A minibinder against a DinB-like domain-containing protein

The surface covered by the binder lay mainly on two helices of the target, one near each end of its chain, and on neighbouring loops. It offered a broad hydrophobic face bordered by charged side chains. The target was a DinB-like domain-containing protein from unclassified Armatimonadota, possibly a single domain of it, and the binder was a three-helix protein of 64 residues. However plausible, the structures and binding effects described here were only computed, never measured.

Target sequence: MTEDIFEALSHSPRIVERMLRVFPTDRLDDKIPVADFSPRQAVAMLADAEQVILDRIRAAHNKPGTIMEWYDAESRKDEHHFDDKNVFHEAEVFESRRQMTLAYLRGLSPADFDKEIQFTGREAFTIGEYLSLVLAHDIEFIGHLSTFLATEVATVS

Starting binder: SLFIKLLDKAEEIVDKIASGTLTEEDVKEFQKLYKEVKIKFFGKFNPEFQIKISKFKAKFFKID

A model of the two together, with the target as the first chain:
């Protein structure tokens, strides 16, 4: 499980970057129909979420029992000015932060993955469970970006 | 694994867009795989974790 998920997580930034290379610049701010965010917002959200993800893992590892607040990505969208971001820079930030996350995770012992991330008034996740949630998050964003690109943007023959 | 297959398929979609060879069949195959991955991904977890994920989904994924 750990090896396979690390490999998958390591590929997410590459795929995002490659999608941006074929994305028309004038479509980066168009809202993806089912997702209620634009491609620019999606990439900025991935970059922002990755820092939150790493912070949560570090807290669970270094100070077990720390209770954290649940983040709302929608409210962060306005606070962090995702619409103003340079999308290619944000893809680089996402990649850099993901590499830091993976480097941190590869330094953990197997027992460390049983340590919990705790949230105020919500269920806890082990670090291992949280990685599955992170991958699911990646898959949803990549899926929305790829589907939009393939069905609404690209010429299909 | 299923995750890697989805990521490889997404890569193929990008390559076909760049070369102008993307077909409607390619898009349908990707959408089918994406849906299958989401279902099987969540199905791999124990029942308690599946409940945890369902409670998180609206906040983390922005998908409804």
């Amino acid at each position: 499980m750990t090896e396979d998920i690390f490999e998958a997580l390591s590929h997410s930034p590459r795929i995002v970057e490659r999608m941006l290379r074929v994305f028309p610049t004038d479509r980066l701010d168009d809202k993806i129909p089912v997702a209620d965010f634009s491609p620019r917002q999606a990439v900025a959200m991935l970059a922002d979420a990755e820092q939150v993800i790493l912070d949560r893992i570090r807290a669970a590892h270094n100070k077990p029992g720390t209770i954290m607040e649940w983040y709302d990505a929608e409210s962060r969208k306005d606070e962090h000015h995702f619409d103003d971001k340079n999308v290619f820079h944000e893809a680089e930030v996402f990649e850099s932060r993901r590499q830091m996350t993976l480097a941190y995770l590869r330094g953990l012992s197997p027992a460390d993955f049983d340590k919990e991330i705790q949230f105020t008034g919500r269920e806890a996740f082990t670090i291992g469970e949280y990685l599955s949630l992170v991958l699911a998050h990646d898959i949803e964003f990549i899926g929305h970006l790829s589907t939009f690109l393939a069905t609404e943007v690209a010429t299909v023959s | 694994s299923l995750f890697i297959k989805l990521l490889d398929k997404a890569e193929e979609i990008v390559d076909k867009i760049a070369s102008g060879t993307l077909t409607e069949e390619d898009v349908k195959e990707f959408q089918k795989l994406y849906k299958e991955v989401k279902i099987k991904f969540f199905g791999k977890f124990n029942p308690e974790f599946q409940i945890k994920i369902s409670k998180f989904k609206a906040k983390f994924f922005k998908i409804d």

Each variant was built on and compared with the current lead, initially the starting binder. All substitutions were in the binder.

1. Tyr34Trp + Phe60Tyr was predicted to improve binding. In helix 2, Tyr34 had lain against the target's Ile139 and Gly143 and hydrogen-bonded to the Glu140 backbone. Trp34 bonded to the Ile139 backbone instead and covered Glu140, Gly143 and His144. Glycine leaves room on a helix surface, which plausibly suited the broad indole. In helix 3, Tyr60 lost phenylalanine's contacts with the target's Leu133 and His137. This variant became the current lead.

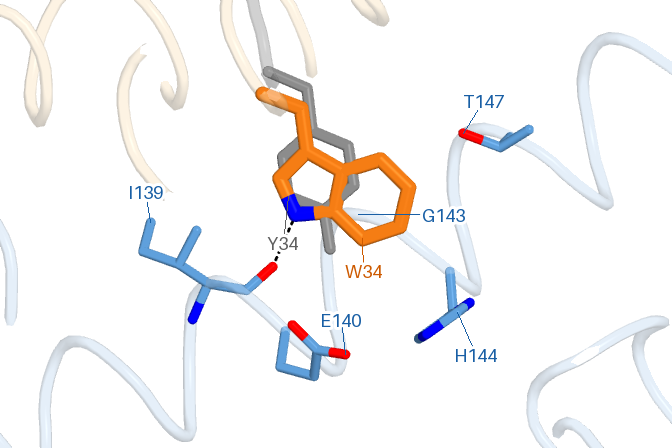
Tyr34Trp beside the target's Ile139, Gly143 and His144, with the old side chain gray, the new one orange and target residues blue. Each close-up shows one of several predicted models, with close polar atoms joined by dashes; the discussion ignores those that don't recur across predictions.

2. With Trp34Lys + Lys62Asn in place, the binder was predicted to fall far short of the current lead, and no reliable complex emerged. Lys62 had made no lasting contact, so the likelier cause was replacing the ring over the target's Gly143 with a thin, charged chain.

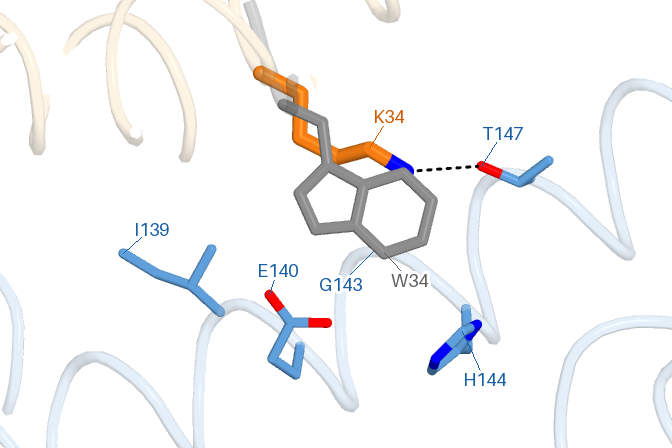
Trp34Lys with the target's Ile139, Gly143 and His144.

3. The computed effect of Ile4Lys + Asp15Trp was to weaken binding greatly, leaving the binder's placement uncertain. In helix 1, Ile4 had rested on the target's Glu7 and Ala8, and Asp15 had formed a salt bridge with its Arg18. Either loss could have mattered.

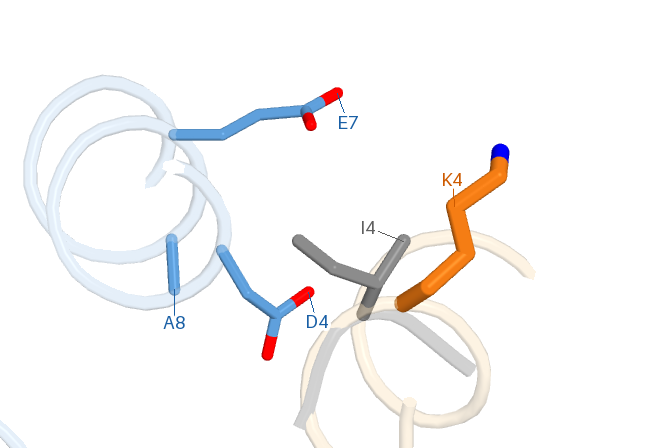
Ile4Lys, laid onto the earlier pose, with the target's Glu7 and Ala8.

4. Trp34Tyr + Phe42Leu + Lys52Ile was expected to impair binding. The binder shifted, and Tyr34 touched only the target's Gly143, lacking tryptophan's hydrogen bond and wider coverage. Positions 42 and 52 were not engaged before or after, which suggested that the smaller ring was responsible.

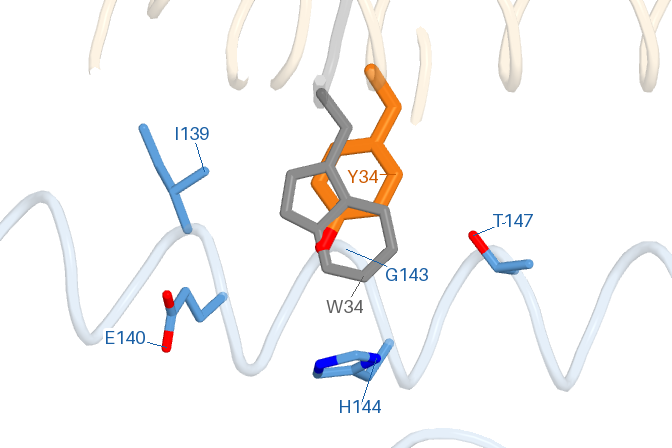
Trp34Tyr with the target's Ile139, Gly143 and His144.

5. With Asp15Gln + Trp34Asn, the modelled binder did far worse than the current lead and had no dependable position. Neutral glutamine could not keep the salt bridge to the target's Arg18, and asparagine was presumably too small to cover Gly143 and His144.

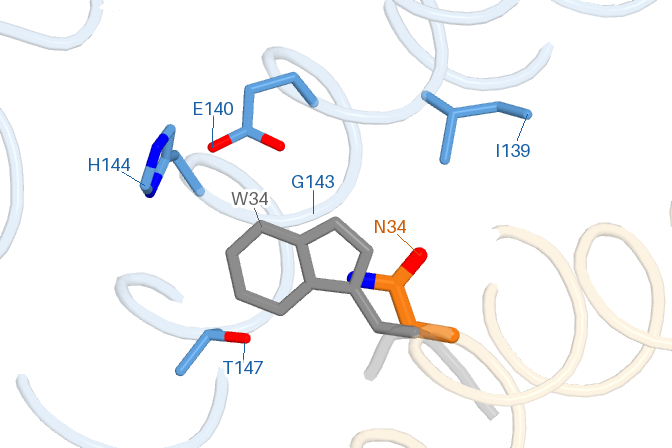
Trp34Asn with the target's Ile139, Gly143 and His144.

6. What Lys38Phe + Lys62Glu did to predicted binding was weaken it severely, with no trustworthy complex to inspect. Lys38, in helix 2, had only grazed the target's Glu140, and Lys62 had been free. Removing positive charge near an acidic surface may have hurt, but the old contacts explained little.

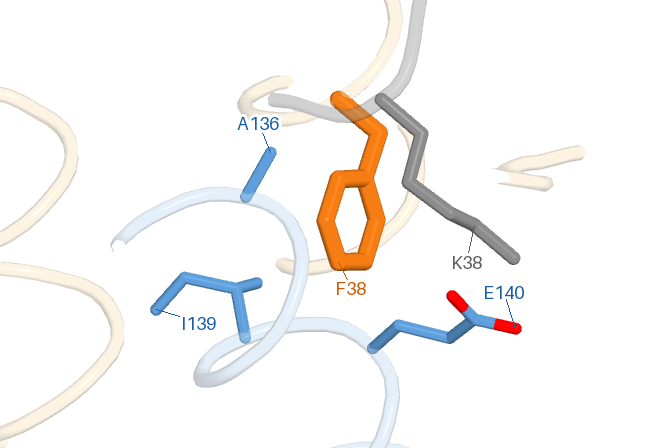
Lys38Phe with the target's Ala136, Ile139 and Glu140.

7. Phe30Thr + Trp34Tyr + Lys55Tyr was predicted to impair binding greatly, and the docking became uncertain. Phe30 and Trp34 had together covered the target's Gly143, Phe30 also reaching Ser146, while Lys55 had been unengaged. Tyr34 had allowed a defined complex before, so losing the Phe30 ring plausibly added to the damage.

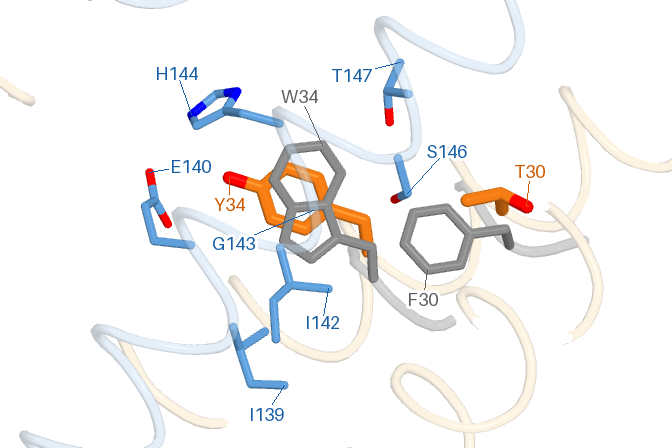
Trp34Tyr and Phe30Thr with the target's Gly143, His144 and Ser146.

8. With Lys38Arg + Glu48Lys + Phe49Val, the binder was predicted to outperform the current lead. The pose shifted, and Arg38 formed a salt bridge with the target's Glu140. Positions 48 and 49 in helix 3, idle in the lead, both engaged the target: Lys48 paired with Glu129, hydrogen-bonded to the Ala124 backbone and lay against Glu123 and Phe125, while Val49 nestled among Phe125, Glu129 and Leu133. Positive charge seemed to suit this acidic patch. All three substitutions were carried forward.

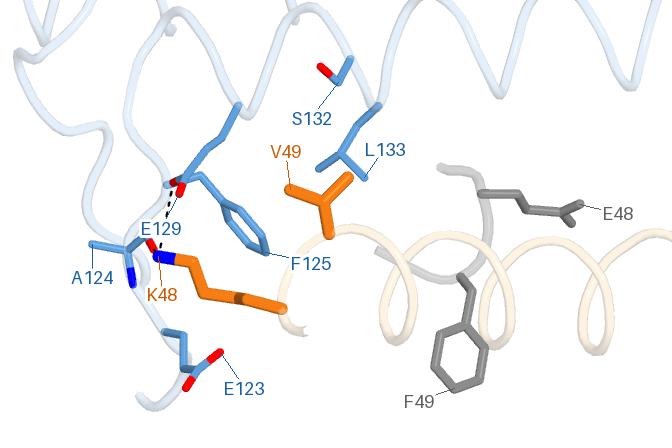
Phe49Val and Glu48Lys with the target's Phe125, Glu129 and Leu133, the old binder laid onto the new pose.

9. The modelled effect of Phe3Trp + Phe41Trp was to weaken binding sharply. In helix 1, Trp3 kept the target's Leu135 and Ile139 but lost Ala8. In helix 2, Trp41 traded Leu135 for Ala136, and the binder's adjacent Phe42 lost its contacts. The larger rings may have crowded this region.

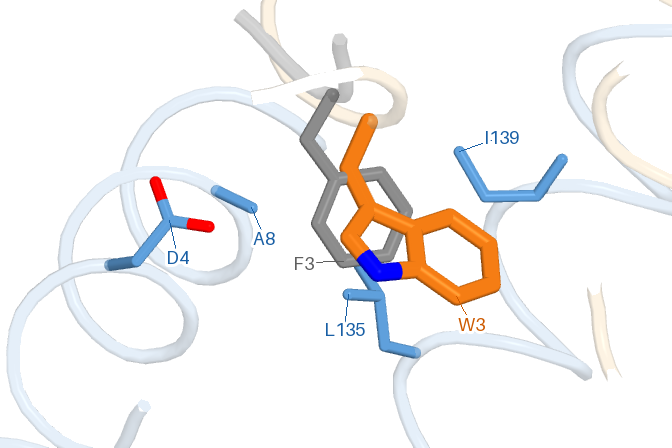
Phe3Trp with the target's Ala8, Leu135 and Ile139.

10. Ala10Asn + Tyr60Arg was expected to impair binding severely. In helix 1, Asn10 gained a hydrogen bond to the target's Ser146, but put a polar group where alanine had skimmed the hydrophobic Ile15 and Ile142. Tyr60 had by now settled against the target's Phe37, Met45 and Phe141, whereas Arg60 merely brushed its Val34. Both substitutions plausibly mismatched nonpolar surroundings.

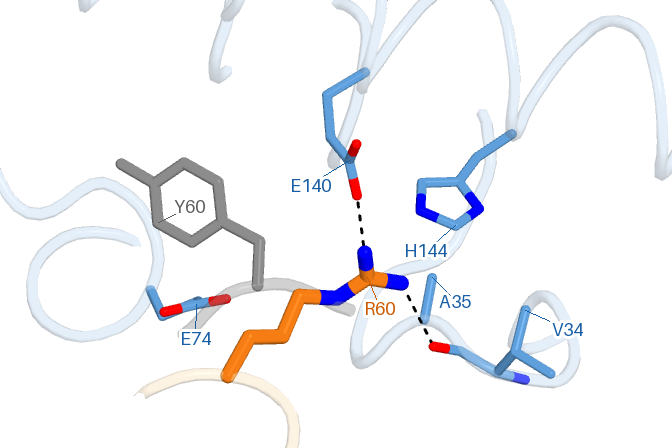
Tyr60Arg with the target's Val34, Ala35 and Glu74, the old binder laid onto the new pose.

11. With Ser1Tyr + Glu11Gln + Asp64Asn, the binder was computed to lag far behind the current lead. Glu11, in helix 1, had formed salt bridges with the target's Arg14 and Arg18. Gln11 hydrogen-bonded to Arg18 without the charge, and the binder's Asp15 also lost its bridge. Tyr1 leaned on the target's Asp4 and position 64 stayed free, so the lost ion pairs seemed the likeliest cause.

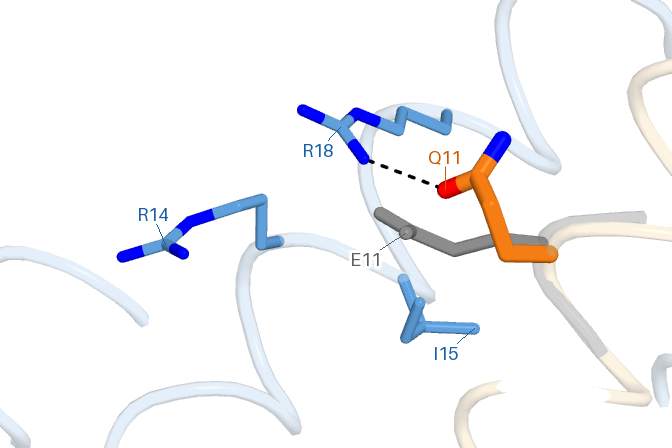
Glu11Gln with the target's Arg14, Ile15 and Arg18.

12. What Lys52Thr + Lys55Glu did to predicted binding was strengthen it. In helix 3, Lys52 had come to rest on the target's Trp70, Phe125 and Leu133, with its charge close to Arg122. Thr52 kept the packing without the like charge, and Glu55 formed a salt bridge with Arg122 where lysine had made no contact. Repulsion had apparently become attraction, and both substitutions were kept.

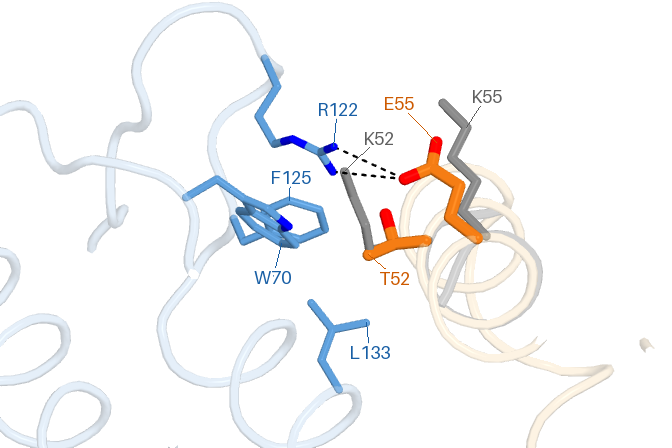
Lys52Thr and Lys55Glu with the target's Trp70, Arg122 and Phe125.

13. Val14Ile + Ile53Leu was predicted to impair binding greatly. In helix 1, Ile14 touched the target's Arg18, Met19 and Val22, just as valine had. In helix 3, Leu53 lost isoleucine's contact with the target's Ala136, and the binder's Phe42 and Val49 lost packing too. Side-chain shape may have mattered even between isomers.

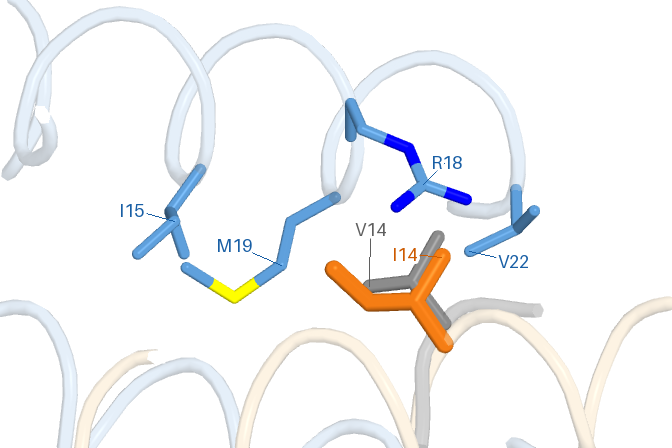
Val14Ile with the target's Arg18, Met19 and Val22.

14. With Ile17Val + Gln31Lys + Phe41Leu, the binder was expected to outperform the current lead. In helix 1, Val17 kept the target's Val22, Leu149 and Ala154. In helix 2, position 31 still only skirted its Thr147 and Thr151, and Leu41 kept Leu135. Trp34 lost contact with the target's Glu140. The contacts did not explain the gain, but all three substitutions entered the lead.

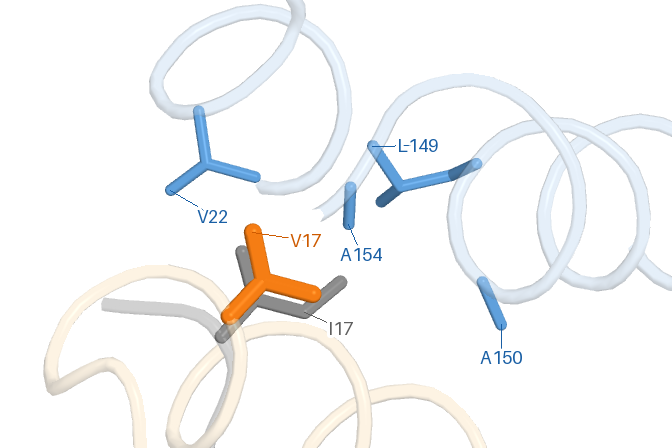
Ile17Val with the target's Val22, Leu149 and Ala154.

15. The computed effect of Phe45Asn + Phe56Ile was to weaken binding. In the loop before helix 3, Asn45 lost phenylalanine's contact with the target's Ser132. Phe56 had spanned the target's Ala136, His137 and Glu140, but Ile56 reached only His137. Contacts along helix 1 also rearranged. The smaller side chains presumably covered too little surface.

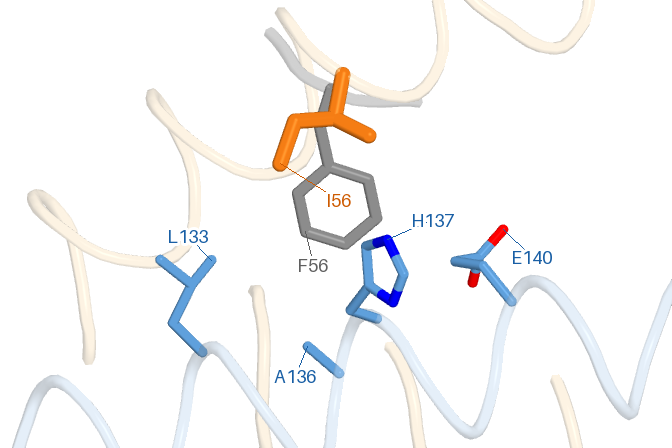
Phe56Ile with the target's Ala136, His137 and Glu140.

16. Leu6Phe + Val14Ile + Phe45Asn was expected to impair binding. In helix 1, Phe6 settled on the target's Ile139 and Ile142, where leucine had only grazed Ile139, and Ile14 kept valine's partners. Asn45 again lost the target's Ser132, and helix 1 rearranged much as before, casting suspicion on Phe45Asn without isolating it.

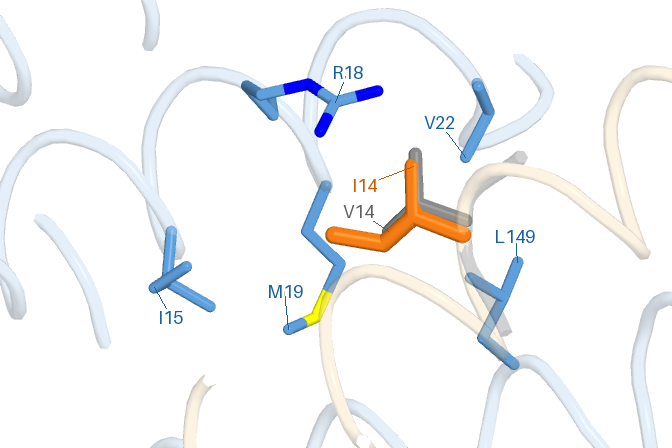
Val14Ile with the target's Arg18, Met19 and Val22.

17. With Val27Ile + Val49Lys + Lys59Asp, the binder was predicted to do far worse than the current lead. In helix 2, Ile27 added the target's Thr151 and Val156 to its Ala150 contact. Lys49 gained a salt bridge with the target's Glu129 but lost Leu133. In helix 3, Asp59 touched the target's Trp70 and gave up lysine's salt bridge to Asp72. The new contacts apparently did not repay those losses and others in helix 1.

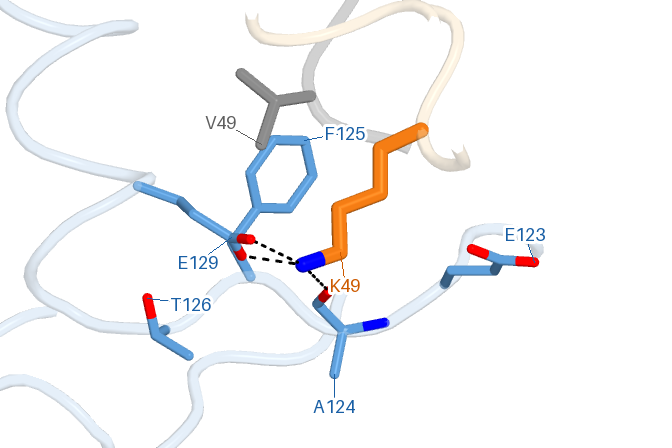
Val49Lys with the target's Ala124, Phe125 and Glu129, the old binder laid onto the new pose.

The best design overall was variant 14, which accumulated Ile17Val + Gln31Lys + Tyr34Trp + Lys38Arg + Phe41Leu + Glu48Lys + Phe49Val + Lys52Thr + Lys55Glu + Phe60Tyr. It was predicted to bind far better than the starting binder, with a confidently modelled interface.

Final binder: SLFIKLLDKAEEIVDKVASGTLTEEDVKEFKKLWKEVRIKLFGKFNPKVQITISEFKAKYFKID

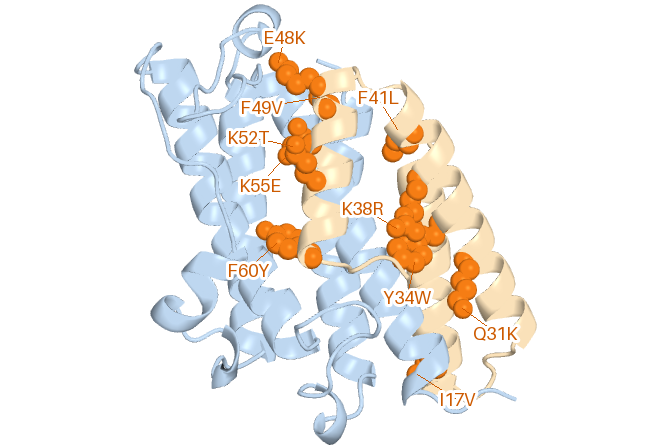
The final complex, with the target pale blue, the binder pale orange and side chains that differ from the start as orange spheres.

Because substitutions always came in groups, the preferences at individual positions remained inferences. The predictions favored aromatic binder residues along the target's last helix: Trp34 and Phe30 over its Gly143, Phe45 at Ser132, Phe56 across Ala136 and His137, and Tyr60 by Phe141. Tighter sites appeared to suit the binder's Phe3, Val14, Leu41, Val49 and Ile53.

Around that core, the predictions favored complementary charge: binder Glu11 and Asp15 for the target's Arg14 and Arg18, Arg38 for Glu140, Lys48 for Glu129, Glu55 with a neutral Thr52 near Arg122, and Lys59 for Asp72. They disfavored shrinking Trp34, placing tryptophan at positions 3 and 41 together, neutralizing the acids of helix 1, and trading hydrophobic packing for polar groups, even when these gained a hydrogen bond or salt bridge.